# Reading an antibody interface on a Bacillus DNA-packaging protein

The target was a DNA-packaging protein from Bacillus, or possibly one domain of it: MKISLDEAKQYLRIDGSEDDDILTSFIVAAEEYLKDAGVTNTQAERYKIAVMILVTEWYENRGVSRVSDKASYSLQSLILQLR

The starting binder was an antibody Fv, made of heavy and light variable domains: VH: EVQLVQSGAEVKKPGESLKISCKGSGYDFSNSILGWVRQMPGKGLEWMGIIATFNDVARYSPSFQGQVTISADKSITTAYLQWSSLKASDTAMYYCARYKFSGGSLRIYWGQGTLVTVSS VL: DIVMTQTPLSSPVTLGQPASISCRSSQSLLDSSGNNRLSWLQQRPGQPPRLLIYKASTRASGVPDRFSGSGAGTDFTLKISRVEAEDVGVYYCMQSLYLPYTFGGGTKVEIK

Computed backbone of the complex, before any changes:
């Protein structure tokens, strides 16, 4: 995992710890999503951004595994750059 | 009182399939991070991977990617470790573990272990 | 992957004497909140591992105060102030900052 739980919490501005397990689940899922989408460059800062787009979408929707049209556009661009 | 109870010891031949289990109680299985650890005879601990039960996504150590499958069944609060074709080098003790993340802390709860013996 | 290196491999100790185990990581285990994501595990003969220390220095529930953890960043130490017979076993450090989580190679503590 290229993103720590603490980094995700800072990005989302989360102060408590009650969602730490579910946030960890979203990080795991985001990295697998990007791997399935053909991402190979996991060392770039843009990779971290792609992970955070996914985690943010899922956290805001509390476990719904879909991506909004705006997030999908940004994510698709990043995926192409990270292949 | 978190409890992880693993399935019993297995004696197998190379090429056979195997699925071992880890049944959990005393915590919310549906929002859990569960994993597996291998310990070959006389050797140290090797982290194999985890599954996030909320969305059923598994993540593996590179050494185990493609070698095993980690899965879970929320309806019976059970995690699994599975081989499609066992090798003699898979002879080891296998531990399941539940990870609890809280405020910078990590708690780890362990199963009792499942001894898998693979011999020709 | 973060490589965890433990020394010594074996630590024979006289009853009642201290033991000291070192763990070094290939990169810092300090998270952005200031917590070191380093745990110590104990494995007694024939038993599953047991969490002793998390966050480098915090004892887990039920762990005697003769066990103490210290260090930060890349260098960590587990100390047993007065070794007792029940302390025989193998001790592992483990990092939980980035997946895959990784263990040190283990240090066997035994009574001589």
């Amino acid at each position: 995992m290229k993103i720590s739980l603490d980094e995700a919490k800072q990005y989302l501005r989360i102060d408590g710890s009650e969602d730490d397990d579910i946030l960890t689940s979203f990080i795991v899922a985001a990295e697998e999503y990007l791997k399935d989408a053909g991402v190979t460059n996991t060392q770039a800062e843009r990779y971290k951004i792609a992970v955070m787009i996914l985690v943010t979408e899922w956290y805001e929707n509390r476990g719904v595994s879909r991506v909004s049209d705006k997030a999908s556009y940004s994510l698709q661009s990043l995926i192409l750059q990270l292949r | 009182e978190v409890q992880l109870v693993q399935s019993g010891a297995e004696v197998k031949k190379p090429g056979e399939s195997l699925k071992i289990s880890c049944k959990g109680s005393g915590y919310d299985f549906s929002n859990s991070i569960l994993g597996w650890v291998r310990q070959m005879p006389g050797k140290g601990l090797e982290w194999m991977g985890i599954i996030a039960t909320f969305n059923d996504v598994a993540r593996y150590s590179p050494s185990f990617q493609g070698q095993v499958t980690i899965s879970a069944d929320k309806s019976i609060t059970t995690a699994y470790l599975q081989w499609s074709s066992l090798k003699a080098s898979d002879t080891a003790m296998y531990y399941c573990a539940r990870y609890k993340f809280s405020g910078g802390s990590l708690r780890i709860y362990w199963g009792q272990g499942t001894l898998v013996t693979v011999s020709s | 992957d973060i490589v965890m290196t433990q020394t010594p491999l074996s630590s024979p100790v006289t009853l009642g004497q201290p033991a000291s185990i070192s763990c070094r990581s290939s990169q810092s285990l300090l998270d952005s909140s200031g917590n070191n994501r380093l745990s110590w595990l104990q494995q007694r003969p024939g038993q599953p591992p047991r969490l002793l220390i998390y966050k480098a220095s915090t004892r887990a529930s039920g762990v005697p105060d003769r066990f103490s953890g210290s260090g930060a960043g890349t260098d960590f130490t587990l100390k047993i102030s007065r070794v007792e017979a029940e302390d025989v076993g193998v001790y592992y450090c483990m990092q939980s900052l980035y997946l895959p989580y990784t263990f040190g190679g283990g240090t066997k503590v035994e009574i001589k």

Binder residues carry the prefix H: or L: for their chain, and target residues carry none. Numbering runs sequentially along each chain and follows no antibody scheme.

The site was mostly helical. It included the target's N-terminal stretch from K2 to Q10, the acidic pair D20 and D21, and a helix where hydrophobic I22, F26, V28 and A29 led on to charged E31, E32 and K35. All structures and binding changes described here were computed, and none was measured in the lab.

Each design was compared with the baseline, meaning the best design up to that point. The first baseline was the starting Fv, which could not be placed reliably on the target.

## 1. H:V57→T

With H:V57→T, the antibody was predicted to bind better. The complex now had a defined pose, in which this CDR-H2 threonine rested against A29 and E32. Threonine keeps valine's branched shape but swaps a methyl for a hydroxyl, which may suit a border between nonpolar and charged surface. This design became the baseline.

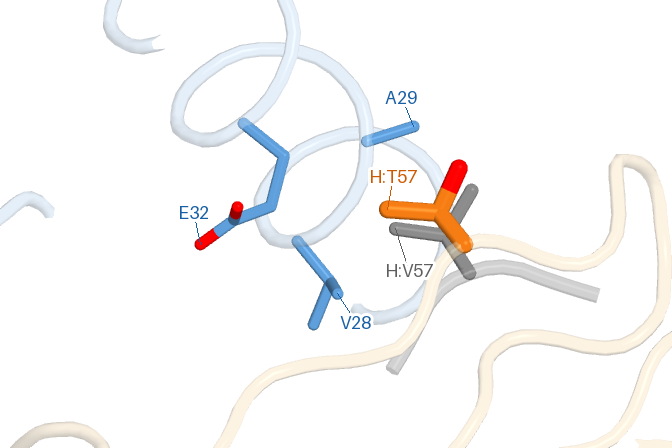
H:V57→T is shown with the old side chain in gray, the new one in orange, and target residues V28, A29 and E32 in blue. Only one of the repeated predictions is pictured each time, with dashes for its possible hydrogen bonds; the text follows the consensus of the predictions, so the two can differ.

## 2. L:S32→T

Against the baseline, L:S32→T was predicted to leave binding about the same. In CDR-L1, either residue hydrogen-bonded to D6 and Q10 and also engaged D6 through its backbone. The hydroxyl was preserved and the extra methyl apparently added little, so serine stayed.

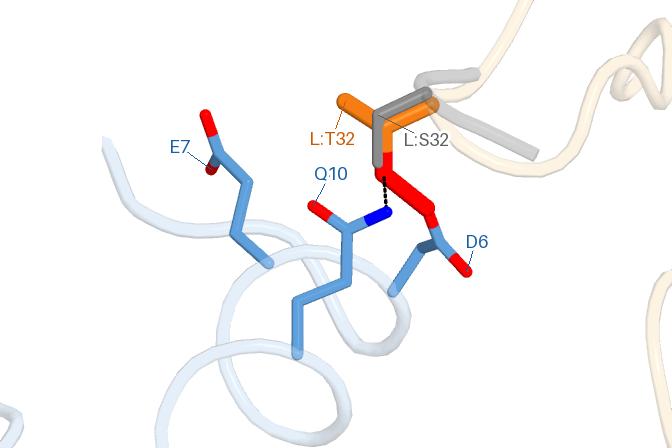
L:S32→T is shown with target residues D6, E7 and Q10.

## 3. L:L97→D

Making L:L97→D sent predicted binding down. The CDR-L3 leucine had only grazed S4, yet with aspartate the complex had no reliable pose. So faint a contact hardly explains the loss, although a new charge might have unsettled the loop. Leucine was retained.

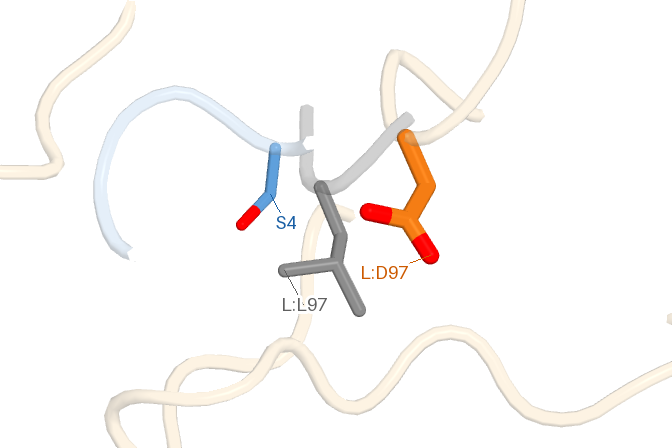
L:L97→D is shown with target residue S4.

## 4. L:D31→H

L:D31→H was flagged for a large predicted loss of affinity. The CDR-L1 aspartate had packed against D6, putting like charges close together. Removing that repulsion looks attractive on paper, but the histidine variant could not be placed with confidence. The aspartate, which stayed, may help shape the loop that presents L:S32 and L:S33 to D6.

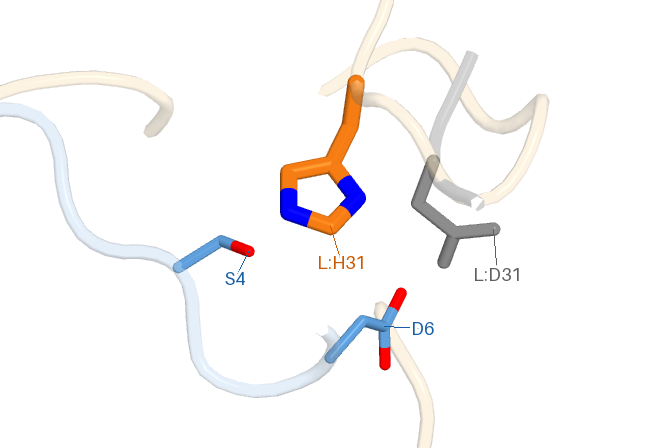
L:D31→H is shown with target residues S4 and D6.

## 5. H:I33→N and H:R59→Y

With H:I33→N and H:R59→Y together, the antibody was predicted to bind far better. In CDR-H1, isoleucine had lain against T24 and S25. Asparagine kept that packing and added hydrogen bonds to S25 and the backbone of D21, which a hydrocarbon side chain cannot make.

In CDR-H2, arginine had formed a salt bridge with E31 but also sat near the positive K2. Tyrosine gave up the attraction along with the repulsion and packed against E31, E32 and K35, whose side-chain methylenes can support a ring. Elsewhere, K35 gained hydrogen bonds from H:Q65 and the backbone of H:Y60, and L:L97 settled against S4. Neither mutation was tested alone, so the credit belongs to the pair, which entered the baseline.

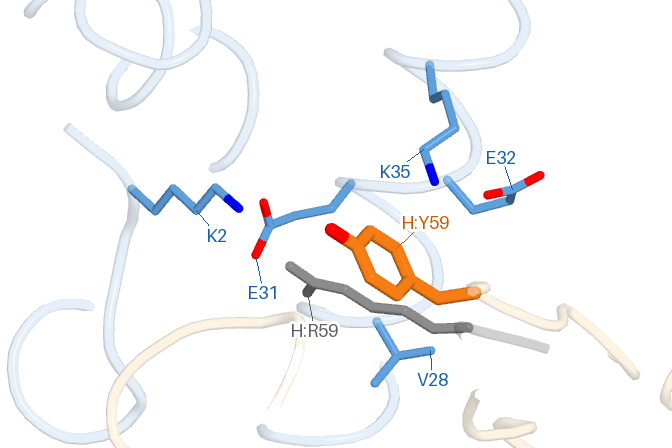
H:R59→Y is shown with target residues K2, V28, E31, E32 and K35.

## 6. H:S102→K

Compared with the new baseline, H:S102→K was predicted to give an equally good binder. Like serine, lysine at this CDR-H3 position only brushed S17 and D20. A positive charge near an aspartate did not produce a salt bridge, and the mutation was not kept.

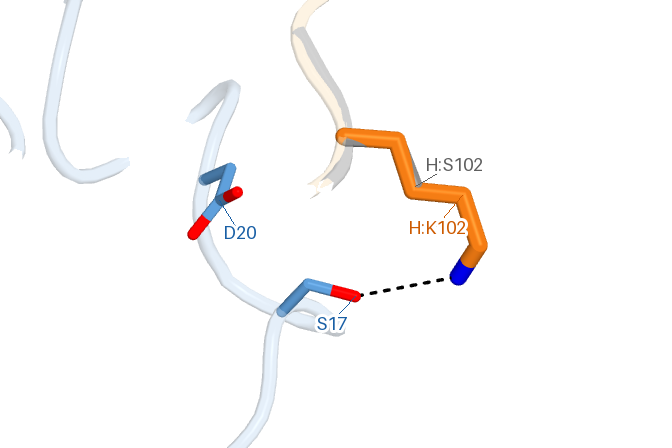
H:S102→K is shown with target residues S17 and D20.

## 7. H:N31→M

When H:N31→M was made, computed binding fell. Both side chains lay against I22, so the more hydrophobic methionine found no new partner from this CDR-H1 position. The contacts do not explain the decline. Asparagine stayed.

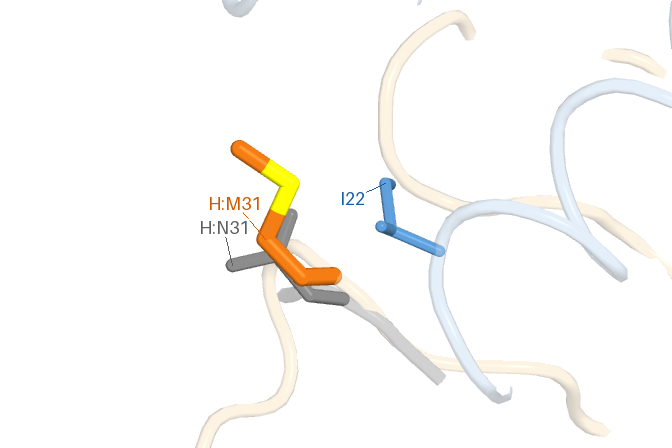
H:N31→M is shown with target residue I22.

## 8. L:S33→T

L:S33→T registered as roughly neutral for predicted affinity. The CDR-L1 serine had hydrogen-bonded to D6 through its side chain and backbone, whereas threonine scarcely reached it. Those bonds therefore seem to have been dispensable, though the baseline kept serine.

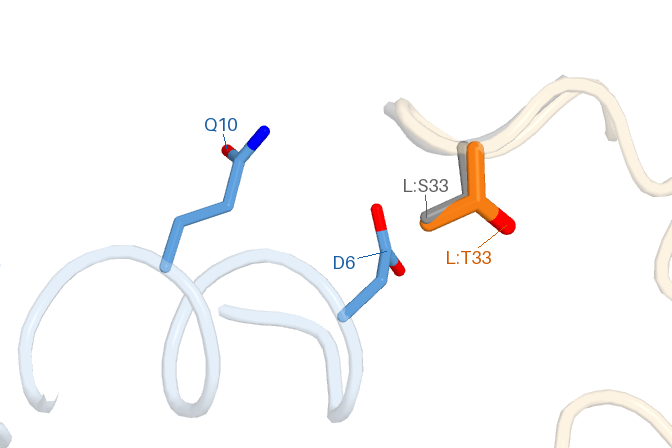
L:S33→T is shown with target residues D6 and Q10.

## 9. H:F54→R

With H:F54→R, the antibody was expected to bind about equally well. The CDR-H2 phenylalanine had covered I22, S25, F26 and A29. Arginine still packed against I22 and F26 and added a hydrogen bond to the backbone of R62. Meanwhile H:N55 picked up contact with F26 and A29, and H:N31 lost I22. The gains and losses may have cancelled, and phenylalanine remained.

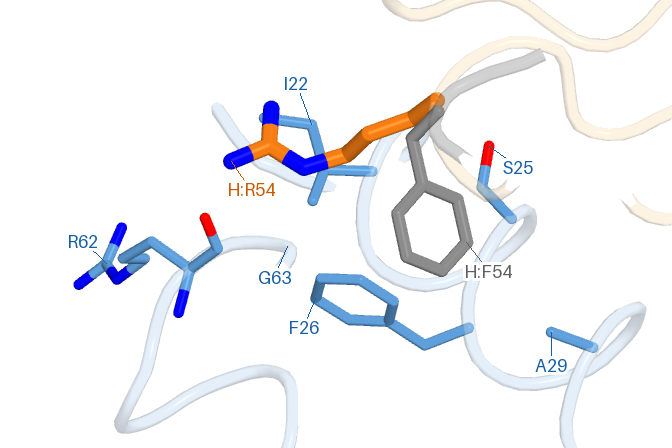
H:F54→R is shown with target residues I22, S25, F26, A29 and R62.

## 10. L:Y101→I

Against the baseline, L:Y101→I was predicted to give a far poorer binder. The CDR-L3 tyrosine had only skimmed T24, and isoleucine made no persistent target contact. The effects spread, however: H:N33 lost its packing with T24, H:Y59 lost E31, and H:Y60 lost its backbone hydrogen bond to K35, while L:L99 gained a backbone-to-backbone bond with M1. The tyrosine may brace the heavy and light loops in their binding arrangement, and it was retained.

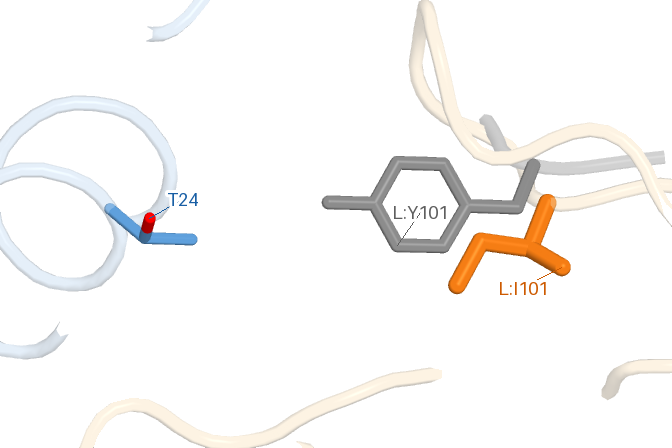
L:Y101→I is shown with target residue T24.

## 11. L:S33→R and L:L99→F

Making L:S33→R and L:L99→F lowered predicted binding. Arginine replaced serine's hydrogen bonds to D6 with glancing contacts to D6, I14 and D15. In CDR-L3, phenylalanine kept leucine's backbone bond to K2 and its packing with V28, and also reached T24 and I27. H:Y60 lost its bond to K35, so the added bulk may have shifted the antibody. Either mutation could have been responsible, and both were dropped.

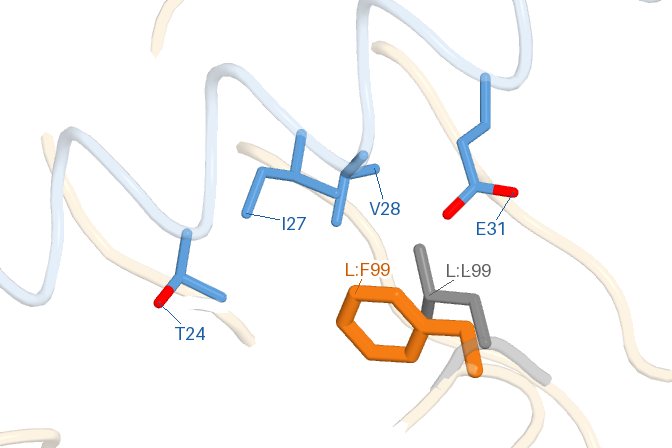
L:L99→F is shown with target residues T24, I27, V28 and E31.

## 12. L:S33→Y and L:P100→W

The pair L:S33→Y and L:P100→W was flagged for a large drop in modelled affinity. Serine had hydrogen-bonded to D6 and proline had lightly touched K2, but no dependable pose remained afterwards. Large rings might have crowded the interface, or losing proline might have reshaped CDR-L3. This design could not separate those possibilities and was discarded.

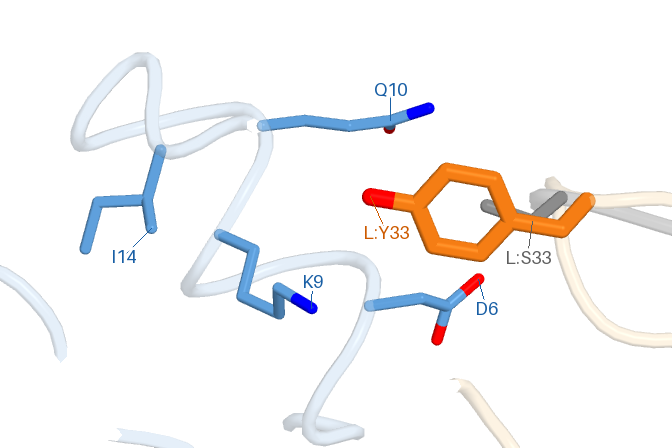
L:S33→Y is shown with target residues D6, K9, Q10 and I14.

## 13. H:R98→G

With H:R98→G, the antibody was predicted to bind about as well as before. Arginine at the base of CDR-H3 had made a salt bridge with D21, while glycine had no lasting contact with the target. That bridge apparently contributed little overall, as can happen when pairing charges costs them their contact with water. The baseline kept arginine.

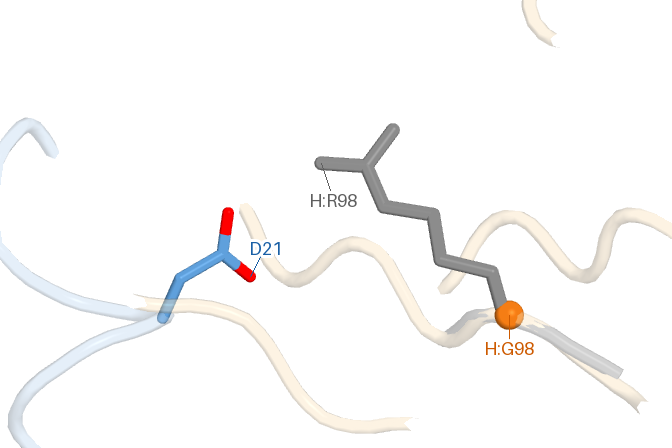
H:R98→G is shown with target residue D21.

## 14. H:A58→Y and L:Y98→K

Relative to the baseline, H:A58→Y with L:Y98→K was predicted to give a much poorer binder. The CDR-H2 alanine had just reached E32, and the CDR-L3 tyrosine had lain across K2, I3 and S4. The variant had no trustworthy pose. Lysine may have sacrificed packing while bringing a positive charge near K2, or the new heavy-chain ring may not have fitted. Neither mutation was isolated or kept.

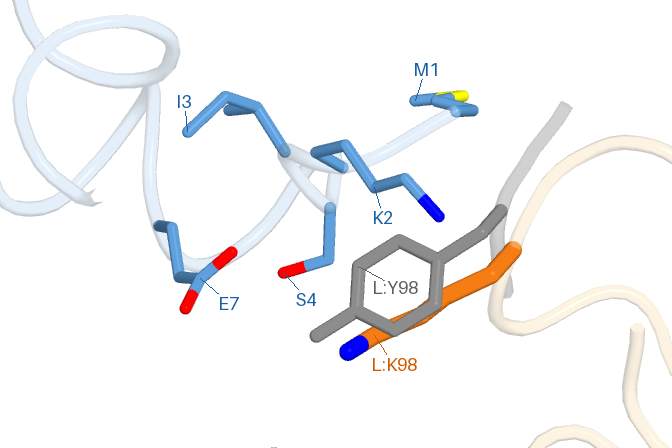
L:Y98→K is shown with target residues M1, K2, I3, S4 and E7.

## 15. H:R98→Y

When H:R98→Y was made, predicted binding stayed about level. Tyrosine traded the salt bridge for a marginal contact with D21. Together with the glycine result, this suggested that neither charge nor size mattered much here. The baseline was unchanged.

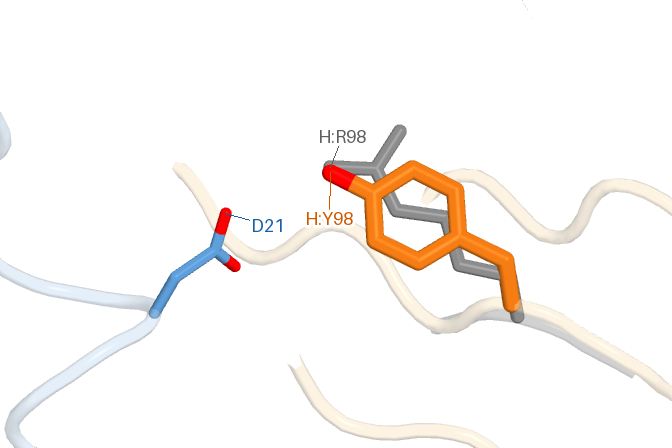
H:R98→Y is shown with target residue D21.

## 16. H:N55→M

H:N55→M was flagged for a predicted affinity gain. The CDR-H2 asparagine had made only slight contact with A29 and S65, whereas methionine packed against S25, F26, A29 and W58. Its long, flexible, nonpolar side chain plausibly fitted this largely hydrophobic patch better than a short amide. H:F54 gave up S25 and A29, and H:N31 lost I22, but the design came out ahead and became the baseline.

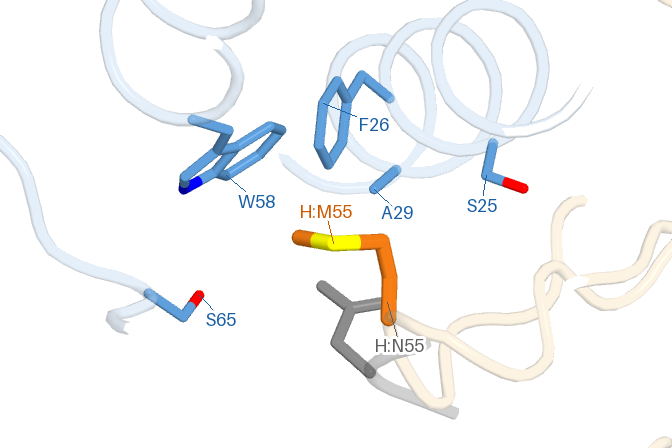
H:N55→M is shown with target residues S25, F26, A29, W58 and S65.

## 17. L:Y98→F

Against that baseline, L:Y98→F was predicted to leave binding essentially unchanged. Phenylalanine covered K2, I3 and S4 just as tyrosine had, suggesting that the ring did the work without needing the hydroxyl. Tyrosine stayed.

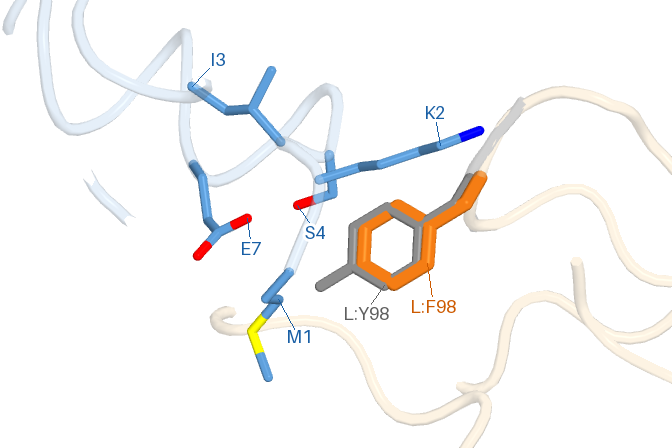
L:Y98→F is shown with target residues M1, K2, I3, S4 and E7.

## 18. H:M55→F and H:S102→R

Making H:M55→F and H:S102→R reduced predicted binding. Phenylalanine met the same residues as methionine (S25, F26, A29 and W58), but neighbouring H:F54 lost F26. The new arginine brushed S17 and D20 as serine had, along with E18, and H:R98 gained a salt bridge with D21. Because lysine had been neutral in place of H:S102, crowding by the rigid ring is a reasonable suspicion, though it was not tested alone. Neither mutation was kept.

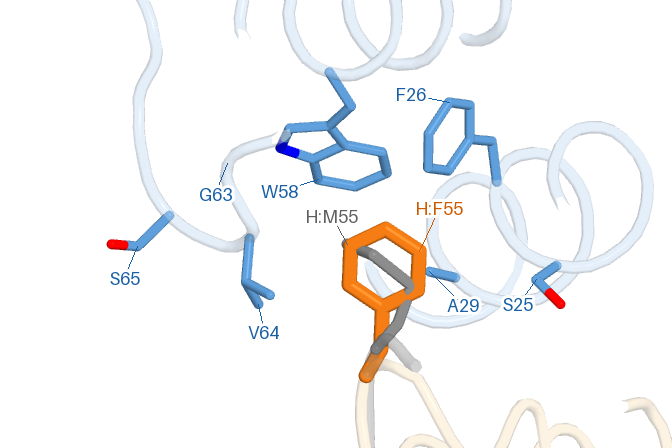
H:M55→F is shown with target residues S25, F26, A29, W58 and S65.

## The best design and what this target favors

Design 16 was the best overall, carrying H:I33→N, H:N55→M, H:V57→T and H:R59→Y. It had a confidently modelled interface and was predicted to bind far better than the starting Fv.

Its sequence was: VH: EVQLVQSGAEVKKPGESLKISCKGSGYDFSNSNLGWVRQMPGKGLEWMGIIATFMDTAYYSPSFQGQVTISADKSITTAYLQWSSLKASDTAMYYCARYKFSGGSLRIYWGQGTLVTVSS VL: DIVMTQTPLSSPVTLGQPASISCRSSQSLLDSSGNNRLSWLQQRPGQPPRLLIYKASTRASGVPDRFSGSGAGTDFTLKISRVEAEDVGVYYCMQSLYLPYTFGGGTKVEIK

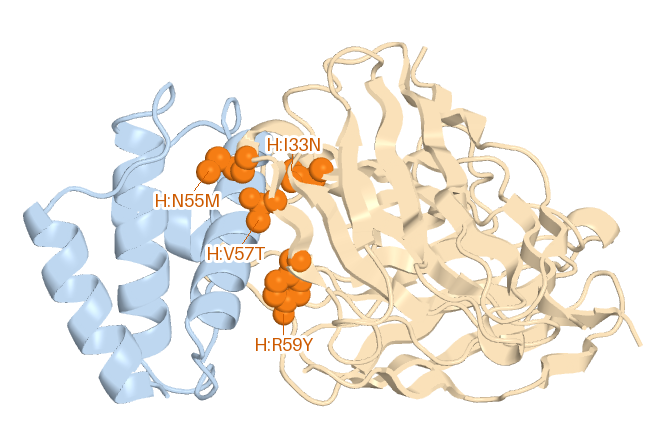
The whole final complex is shown with the target in pale blue, the binder in pale orange, and side chains that differ from the start as orange spheres.

The predictions favored a heavy chain that matched the changing chemistry along the helix from D20 to K35. At the acidic end, H:K100 formed a salt bridge with D21, the backbones of H:F101 and H:G103 bonded to D21 and D20 respectively, and H:F101 packed against L5, D20 and T24. The middle suited nonpolar side chains, with H:I50 and H:A52 against V28, H:F54 against I22 and F26, and flexible H:M55 reaching F26, A29 and W58. Small, polar H:T57 suited the border of A29 and E32. An amide at H:N33, bonding to D21 and S25, was favored jointly with a neutral aromatic at H:Y59, which in the final model lay against E31 and hydrogen-bonded to K2. Framework residues H:Y60 and H:Q65 held K35.

For the light chain, the predictions favored keeping L:D31 beside D6, a small hydroxyl side chain at L:S32 for D6 and Q10, and an aromatic ring at L:Y98 across K2 to S4. L:L99 linked the two parts of the site by bonding to K2 and packing against V28 and E31.

The changes to avoid, by these predictions, were histidine at L:D31, aspartate at L:L97, isoleucine at L:Y101, methionine at H:N31, and the paired bulky substitutions in CDR-L1 and CDR-L3. Extra positive charge at H:S102 brought no benefit. Some residues with only faint target contacts proved sensitive, while a salt bridge proved expendable, so a residue's possible role in supporting its loop deserves as much attention as what it touches.